Interviewer: How does a binder grip exposed strands where greasy side chains sit among acidic ones and backbone groups need hydrogen-bond partners? That is the problem on this gamma-butyrobetaine hydroxylase-like N-terminal domain-containing protein from Nitrospirota.

The target is: MAEIVLEPKDMSWIDKGVLGIEWNDGHRGVYPVRYLRQQCPCAACVDEWTGERRLKADEVPLLIMLQDIESVGRYALQFKWSDGHDTGIYSYQLLRRLCQCDLCQPIKPTQPRSRKLL

The starting nanobody is: QVQLQESGGGLVQPGSSLRLSCAASGFTIDEYYMHWVRQAPGKGPEWVSSIYRGSNIVNYATSVKGRFSISRDNPSKTLYLQMNSLRPEDSAVYYCAASKRILHYGNVYELDYRGQGTQVTVSS

A model of the two together, with the target as the first chain:
């Protein structure tokens, strides 16, 4: 297996509140910014003992904005948010795994709309 | 004080290439988000491209992606915009700009500093 040196090449706004990251593996990652905030890996957001998320999804403001992005070494990004939160360091491997495009995150469990025919 | 001085504009034919430069003084260029913004006569300012502070991560407006390339040289305190495959609709005054925070959706009202601009005219 070739060693992956995963790095972002390009970041752009795909849509309002949706961050796009083009990775050097050719993948175009899709990241709703509210989802990224909900997935913050820091100790304030995730219980280190149980691995359970301390941060409840509905506690993140609907209109959360990404205010600043800093590189951490060559392996991670630190995001700074409009709610004042800035302790999350997202490794590139984590970000690549968090991609919400249809290929990376096929249909999530939802209400059974597909049972409605026609 | 922060100063930004653009250069490299001119009159060119469609399909041509042009390289803009922006000399920065009074601050550490790598500590700011750096941007190119353009304004055509009778139109509002349009964000073109950004390079993120402390990195080589870049961002482009859809209208220029694949044709324009932003870069920064920290030792010379210079920002560049390489413009390839120029079109008449690229004609504008191009401004070098800086911000302390990320720009949301190309919102030029979030800029902290802007230069005086350099004219680019693309006509046959």
């Amino acid at each position: 297996m070739a060693e992956i040196v995963l790095e972002p090449k390009d970041m752009s706004w795909i849509d309002k509140g949706v961050l796009g990251i083009e990775w050097n593996d050719g993948h175009r990652g899709v990241y709703p910014v509210r989802y990224l905030r909900q997935q913050c890996p820091c100790a304030a957001c995730v219980d280190e003992w149980t691995g359970e998320r301390r941060l409840k999804a509905d506690e993140v403001p609907l209109l959360i904005m990404l205010q600043d992005i800093e590189s951490v070494g060559r392996y991670a990004l630190q995001f700074k948010w409009s709610d004042g939160h800035d302790t999350g360091i997202y490794s590139y491997q984590l970000l690549r795994r968090l991609c919400q495009c249809d290929l990376c995150q096929p249909i999530k469990p939802t209400q059974p709309r597909s049972r409605k025919l026609l | 004080q922060v100063q930004l001085q653009e250069s490299g504009g001119g009159l060119v034919q469609p399909g041509s290439s042009l390289r803009l430069s922006c000399a920065a003084s009074g601050f550490t260029i790598d500590e700011y988000y750096m941007h190119w913004v353009r304004q055509a006569p009778g139109k509002g300012p349009e964000w073109v491209s950004s390079i993120y502070r402390g990195s080589n991560i870049v961002n482009y407006a859809t209208s220029v992606k694949g044709r324009f390339s932003i870069s920064r040289d920290n030792p010379s305190k210079t920002l560049y915009l390489q413009m390839n495959s120029l079109r008449p609709e690229d004609s504008a005054v191009y401004y070098c700009a800086a911000s302390k925070r990320i720009l949301h959706y190309g919102n030029v009202y979030e800029l902290d500093y802007r230069g005086q601009g350099t004219q680019v005219t693309v006509s046959s």

Designer: It must cover the grease while replacing the hydrogen bonds that water supplies. All structures and binding changes here are computed, not measured. Each candidate carries binder substitutions made on the incumbent, the best design so far.

Interviewer: Take R53→K + I102→G. In CDR2, R53 forms salt bridges with target D68 and E70; in CDR3, I102 rests against target Q67 and I69. Does this candidate outperform the start?

Designer: No, it is predicted to underperform, with no reliable pose. Lost hydrophobic bulk or altered charge geometry could be responsible.

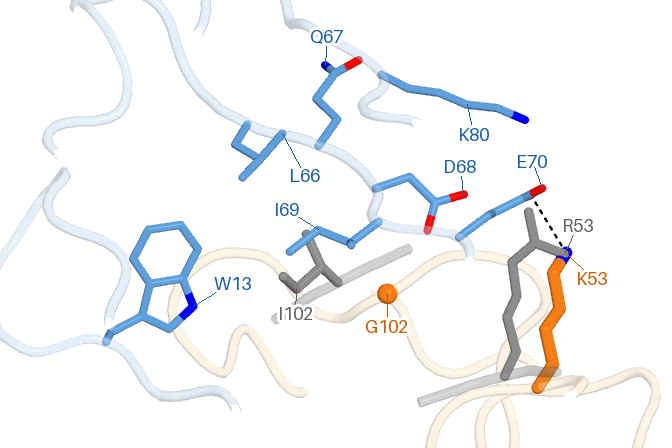
R53→K + I102→G near target Q67, D68, I69 and E70, with old side chains gray, new ones orange and target residues blue. Only one of the repeated predictions is pictured each time, with dashes for its possible hydrogen bonds; only those that persist from model to model count as bonds in the text.

Interviewer: Y52→W enlarges a CDR2 ring lying against target M11 and I69. True or false: binding changes very little.

Designer: False; predicted binding deteriorates. No dependable pose emerges, but the indole may be too bulky.

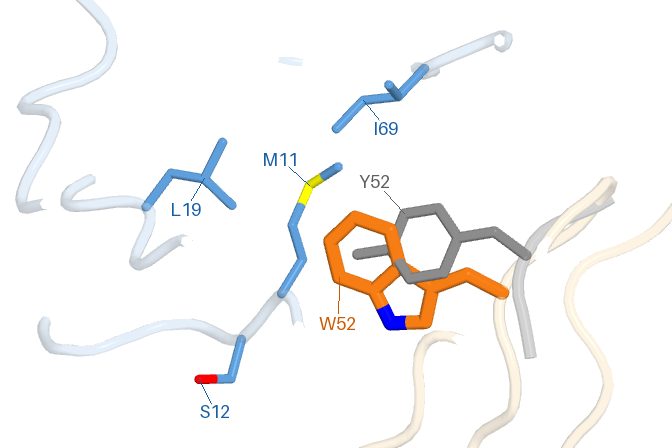
Y52→W near target M11 and I69.

Interviewer: Is complex formation favoured or disfavoured by Y52→F, at that same contact?

Designer: Favoured in the model, so this becomes the incumbent. F52 still touches target M11 and I69, which probably suit a ring with no hydroxyl to desolvate.

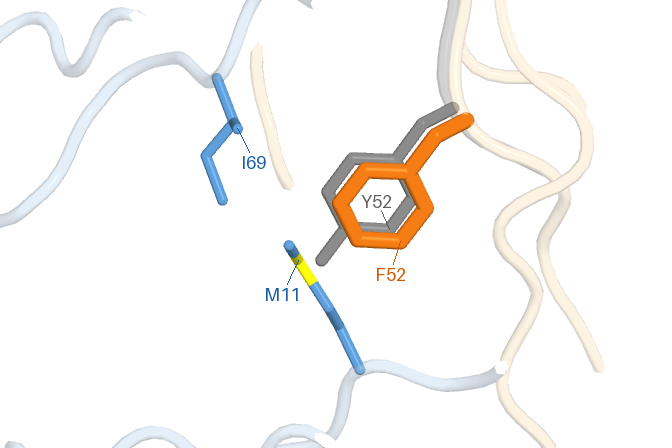
Y52→F beside target M11 and I69.

Interviewer: In V58→R + Y105→G, CDR2's V58 pairs backbones with target M11, while CDR3's Y105 touches target W13 and K16 and bonds to G17's backbone. Is binding tighter or looser?

Designer: Much looser, by prediction, without a trustworthy pose. Losing the ring is a plausible cause, though arginine may contribute.

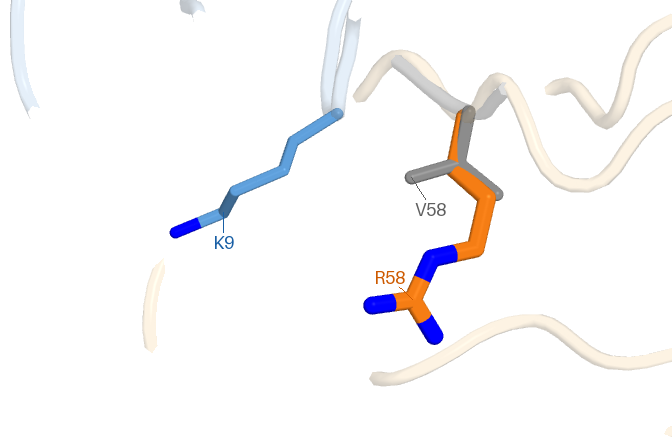
V58→R near target K9, with the variant laid onto the earlier pose.

Interviewer: R101→V + H104→L + Y105→G removes that ring too. Also in CDR3, R101 grazes target Q67, and H104 contacts target W13, M65 and L66's backbone. What is the expected effect?

Designer: Binding is expected to diminish greatly, and the pose is uncertain. Suspicion again falls on glycine, but nothing isolates it.

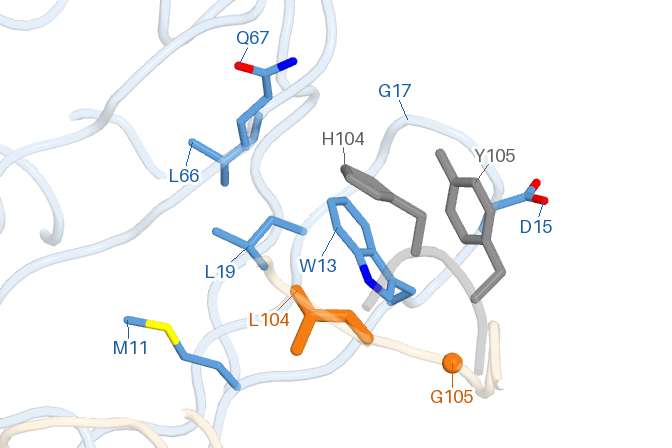
H104→L + Y105→G near target W13, G17 and L66, with the variant laid onto the earlier pose.

Interviewer: CDR2's N59 touches target M11 and S12, bonding to M11's backbone. Does N59→H outperform the incumbent?

Designer: No, it is predicted to underperform badly, with no settled pose. The larger ring may fit poorly in this version of the interface.

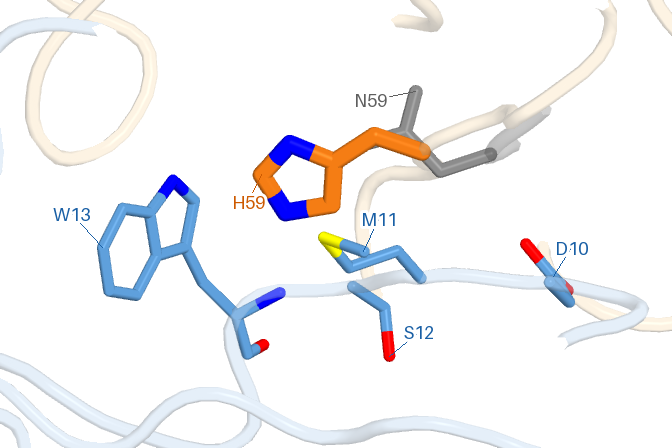
N59→H near target M11 and S12.

Interviewer: V58→T + Y109→D changes the backbone partner of target M11 and a CDR3 residue with no lasting target contact. True or false: binding barely changes.

Designer: False; modelled binding improves greatly, and both are carried forward. T58 pairs backbones with target K9 as well as M11, and binder R53 gains packing against target E70. D109 makes no stable contact. Extended strand pairing may explain the gain, since threonine suits strands, but neither substitution is tested alone.

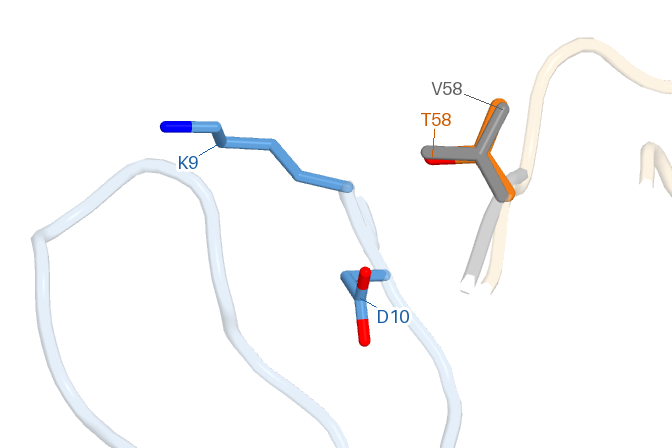
V58→T beside target K9 and D10.

Interviewer: R53→K + G54→H alters the arginine bridging target D68 and E70, and a CDR2 glycine grazing target S71. Is complex formation favoured?

Designer: Strongly disfavoured, the model says. K53 keeps both bridges but loses packing against target E70, while H54 only brushes target S71. The loop may need arginine's broad tip or glycine's flexibility.

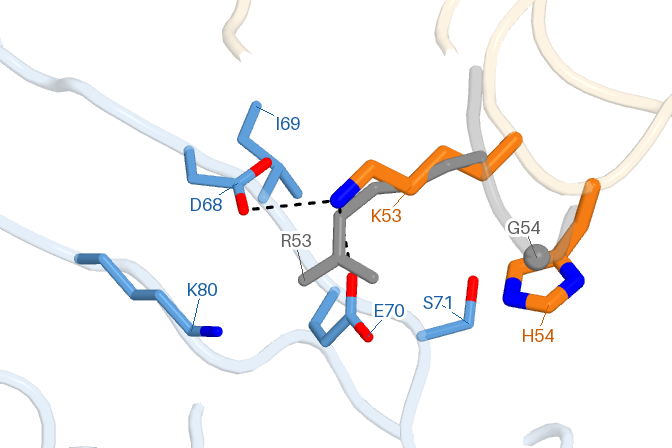
R53→K + G54→H near target D68, E70 and S71.

Interviewer: Consider N59→H + I102→L + H104→L. N59 meets target M11 and S12, I102 meets target Q67 and I69, and H104 meets target W13, M65 and L66. Tighter or looser?

Designer: Tighter, as predicted, making a new incumbent. H59 keeps the bond to target M11's backbone. L102 touches target I69, L104 covers target W13, L66 and I69, and their backbones bond to target D68 and W13, respectively. Binder T58 gains hydrogen bonds to target K9 and D10, and binder Y60 leans on D10, although binder Y33 and R53 release target D68.

Better hydrophobic coverage may drive this rearrangement and accommodate a histidine that fares badly alone, but the credit belongs to the set.

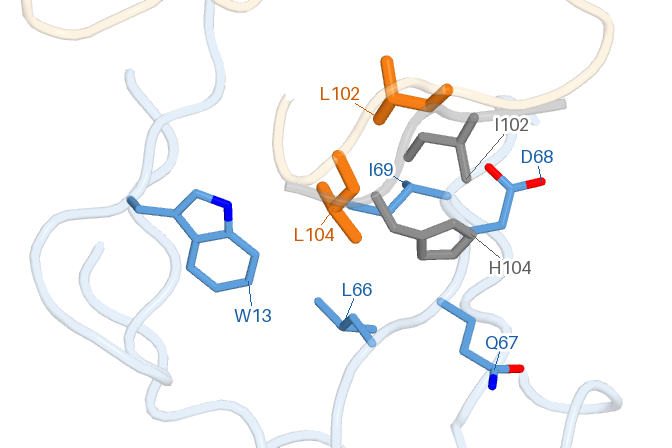
I102→L + H104→L near target W13, L66 and I69, with the old binder laid onto the new pose.

Interviewer: In F52→I + T58→R + R101→N, F52 covers target M11 and I69, T58 bonds to target K9, D10 and M11, and R101 now rests on target D68. What effect is expected?

Designer: Sharply diminished binding is expected. I52 keeps both contacts, and R58 keeps the backbone pairing and forms a salt bridge with target D10. However, binder I57 and Y60 lose their packing there, and N101 scarcely reaches target D68. The bridge apparently cannot repay the lost fit.

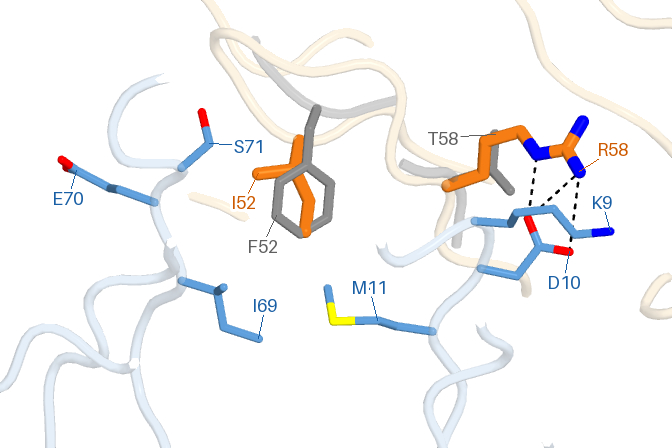
F52→I + T58→R near target D10, M11 and I69.

Interviewer: CDR2's S55 hydrogen-bonds to target S71. Does S55→I outperform the incumbent?

Designer: No, its computed binding is far poorer, with no credible pose. Isoleucine lacks the hydroxyl and probably crowds a polar spot.

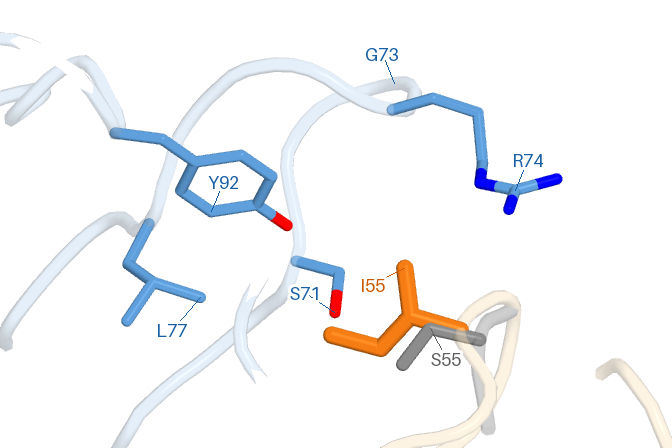
S55→I near target S71, R74 and L77, with the variant laid onto the earlier pose.

Interviewer: L102→R replaces the leucine contacting target I69 and D68. True or false: binding hardly moves.

Designer: False; predicted binding deteriorates steeply, leaving the pose unresolved. Despite the nearby acid, a charge probably sits poorly against target I69.

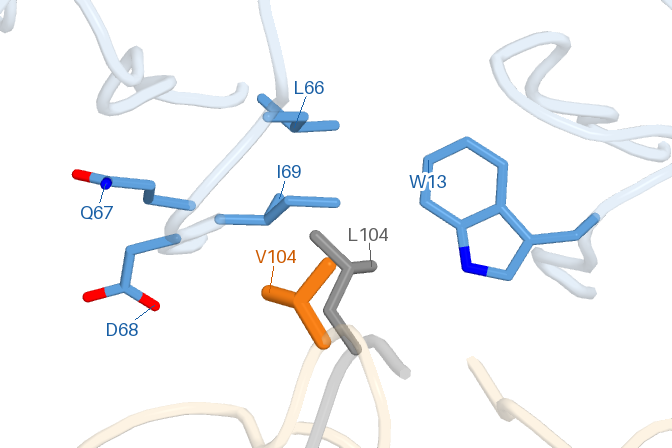
L102→R beside target D68 and I69.

Interviewer: F52→M + L102→R also replaces the ring on target M11 and I69. Is association favoured or disfavoured?

Designer: Heavily disfavoured in the prediction, again without a reliable pose. Arginine alone is already damaging, so methionine's effect is unclear.

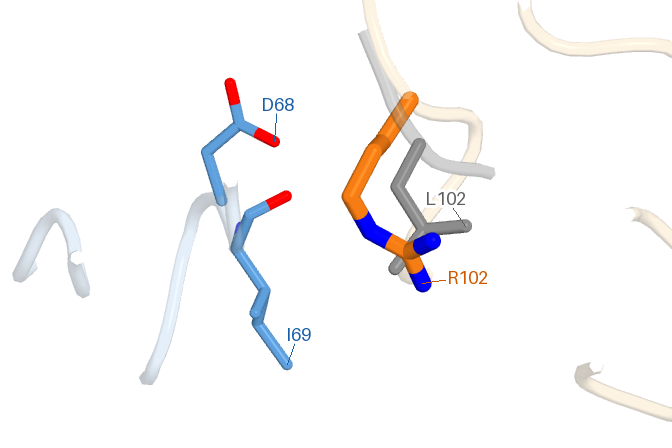
L102→R, the substitution shared with the preceding candidate, beside target D68 and I69.



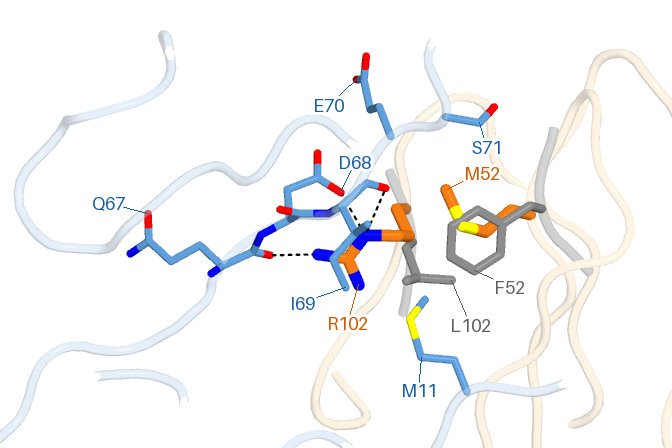
F52→M + L102→R near target M11, D68 and I69.

Interviewer: In Y33→W + H59→N + L111→I, CDR1's Y33 bonds to target I69's backbone, H59 to target M11's, and CDR3's L111 has no persistent contact. Tighter or looser?

Designer: Far looser, computationally, with no clear pose. Tryptophan may disrupt tyrosine's hydrogen bond, or asparagine may no longer suit the shifted interface; the effects cannot be separated.

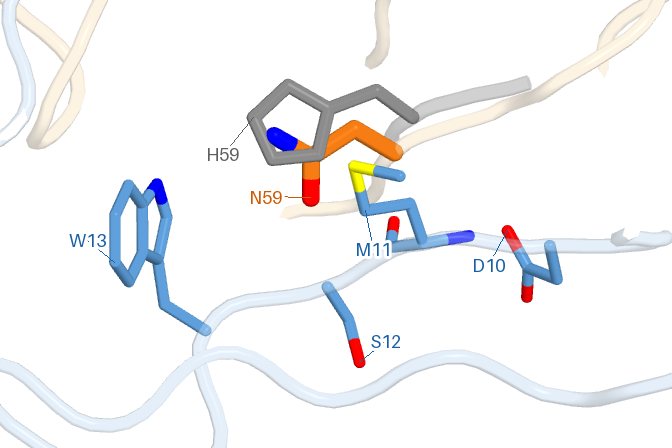
H59→N near target M11 and S12.

Interviewer: T58→R + H59→N + Y105→G changes two partners of the target's K9 to M11 stretch, plus the ring now against target W13, M65 and L66. What should binding do?

Designer: It is expected to fall sharply, and no firm pose appears. Every candidate lacking that ring fares badly, though always alongside other substitutions.

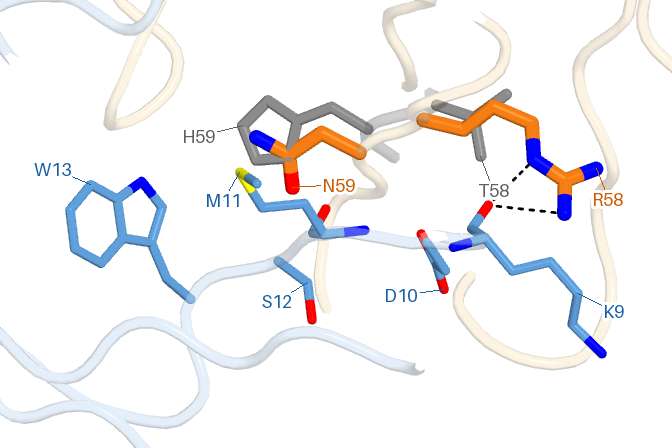
T58→R + H59→N near target K9, D10 and M11.

Interviewer: Which design is best overall?

Designer: The one carrying Y52→F + V58→T + N59→H + I102→L + H104→L + Y109→D. Its interface is confidently modelled, and its predicted binding is far better than the start's.

Its sequence is: QVQLQESGGGLVQPGSSLRLSCAASGFTIDEYYMHWVRQAPGKGPEWVSSIFRGSNITHYATSVKGRFSISRDNPSKTLYLQMNSLRPEDSAVYYCAASKRLLLYGNVDELDYRGQGTQVTVSS

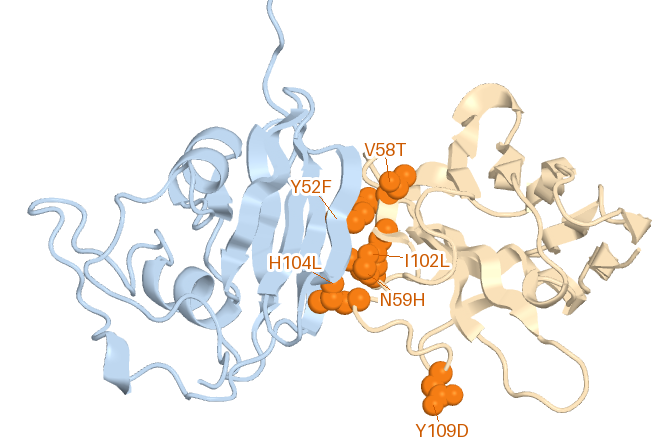
The final complex, with the target pale blue, the binder pale orange and side chains that differ from the start as orange spheres.

Interviewer: What does this target want from a binder?

Designer: The predictions favour hydrophobic cover for target M11, W13, L66 and I69, supplied by phenylalanine at binder position 52, leucines at 102 and 104, and tyrosine at 105. Around it they favour polar partners: T58 along target K9 to M11, a small S55 at target S71, Y33 at target I69's backbone, and salt bridges from R53 and framework K65 to target E70 and D10, respectively. Binder H59 is supported only together with the leucines.

They disfavour tryptophan at binder position 52, isoleucine at 55 and arginine at 102. Less certainly, because the evidence comes from combinations, they also disfavour lysine at 53, arginine at 58 and glycine at 105.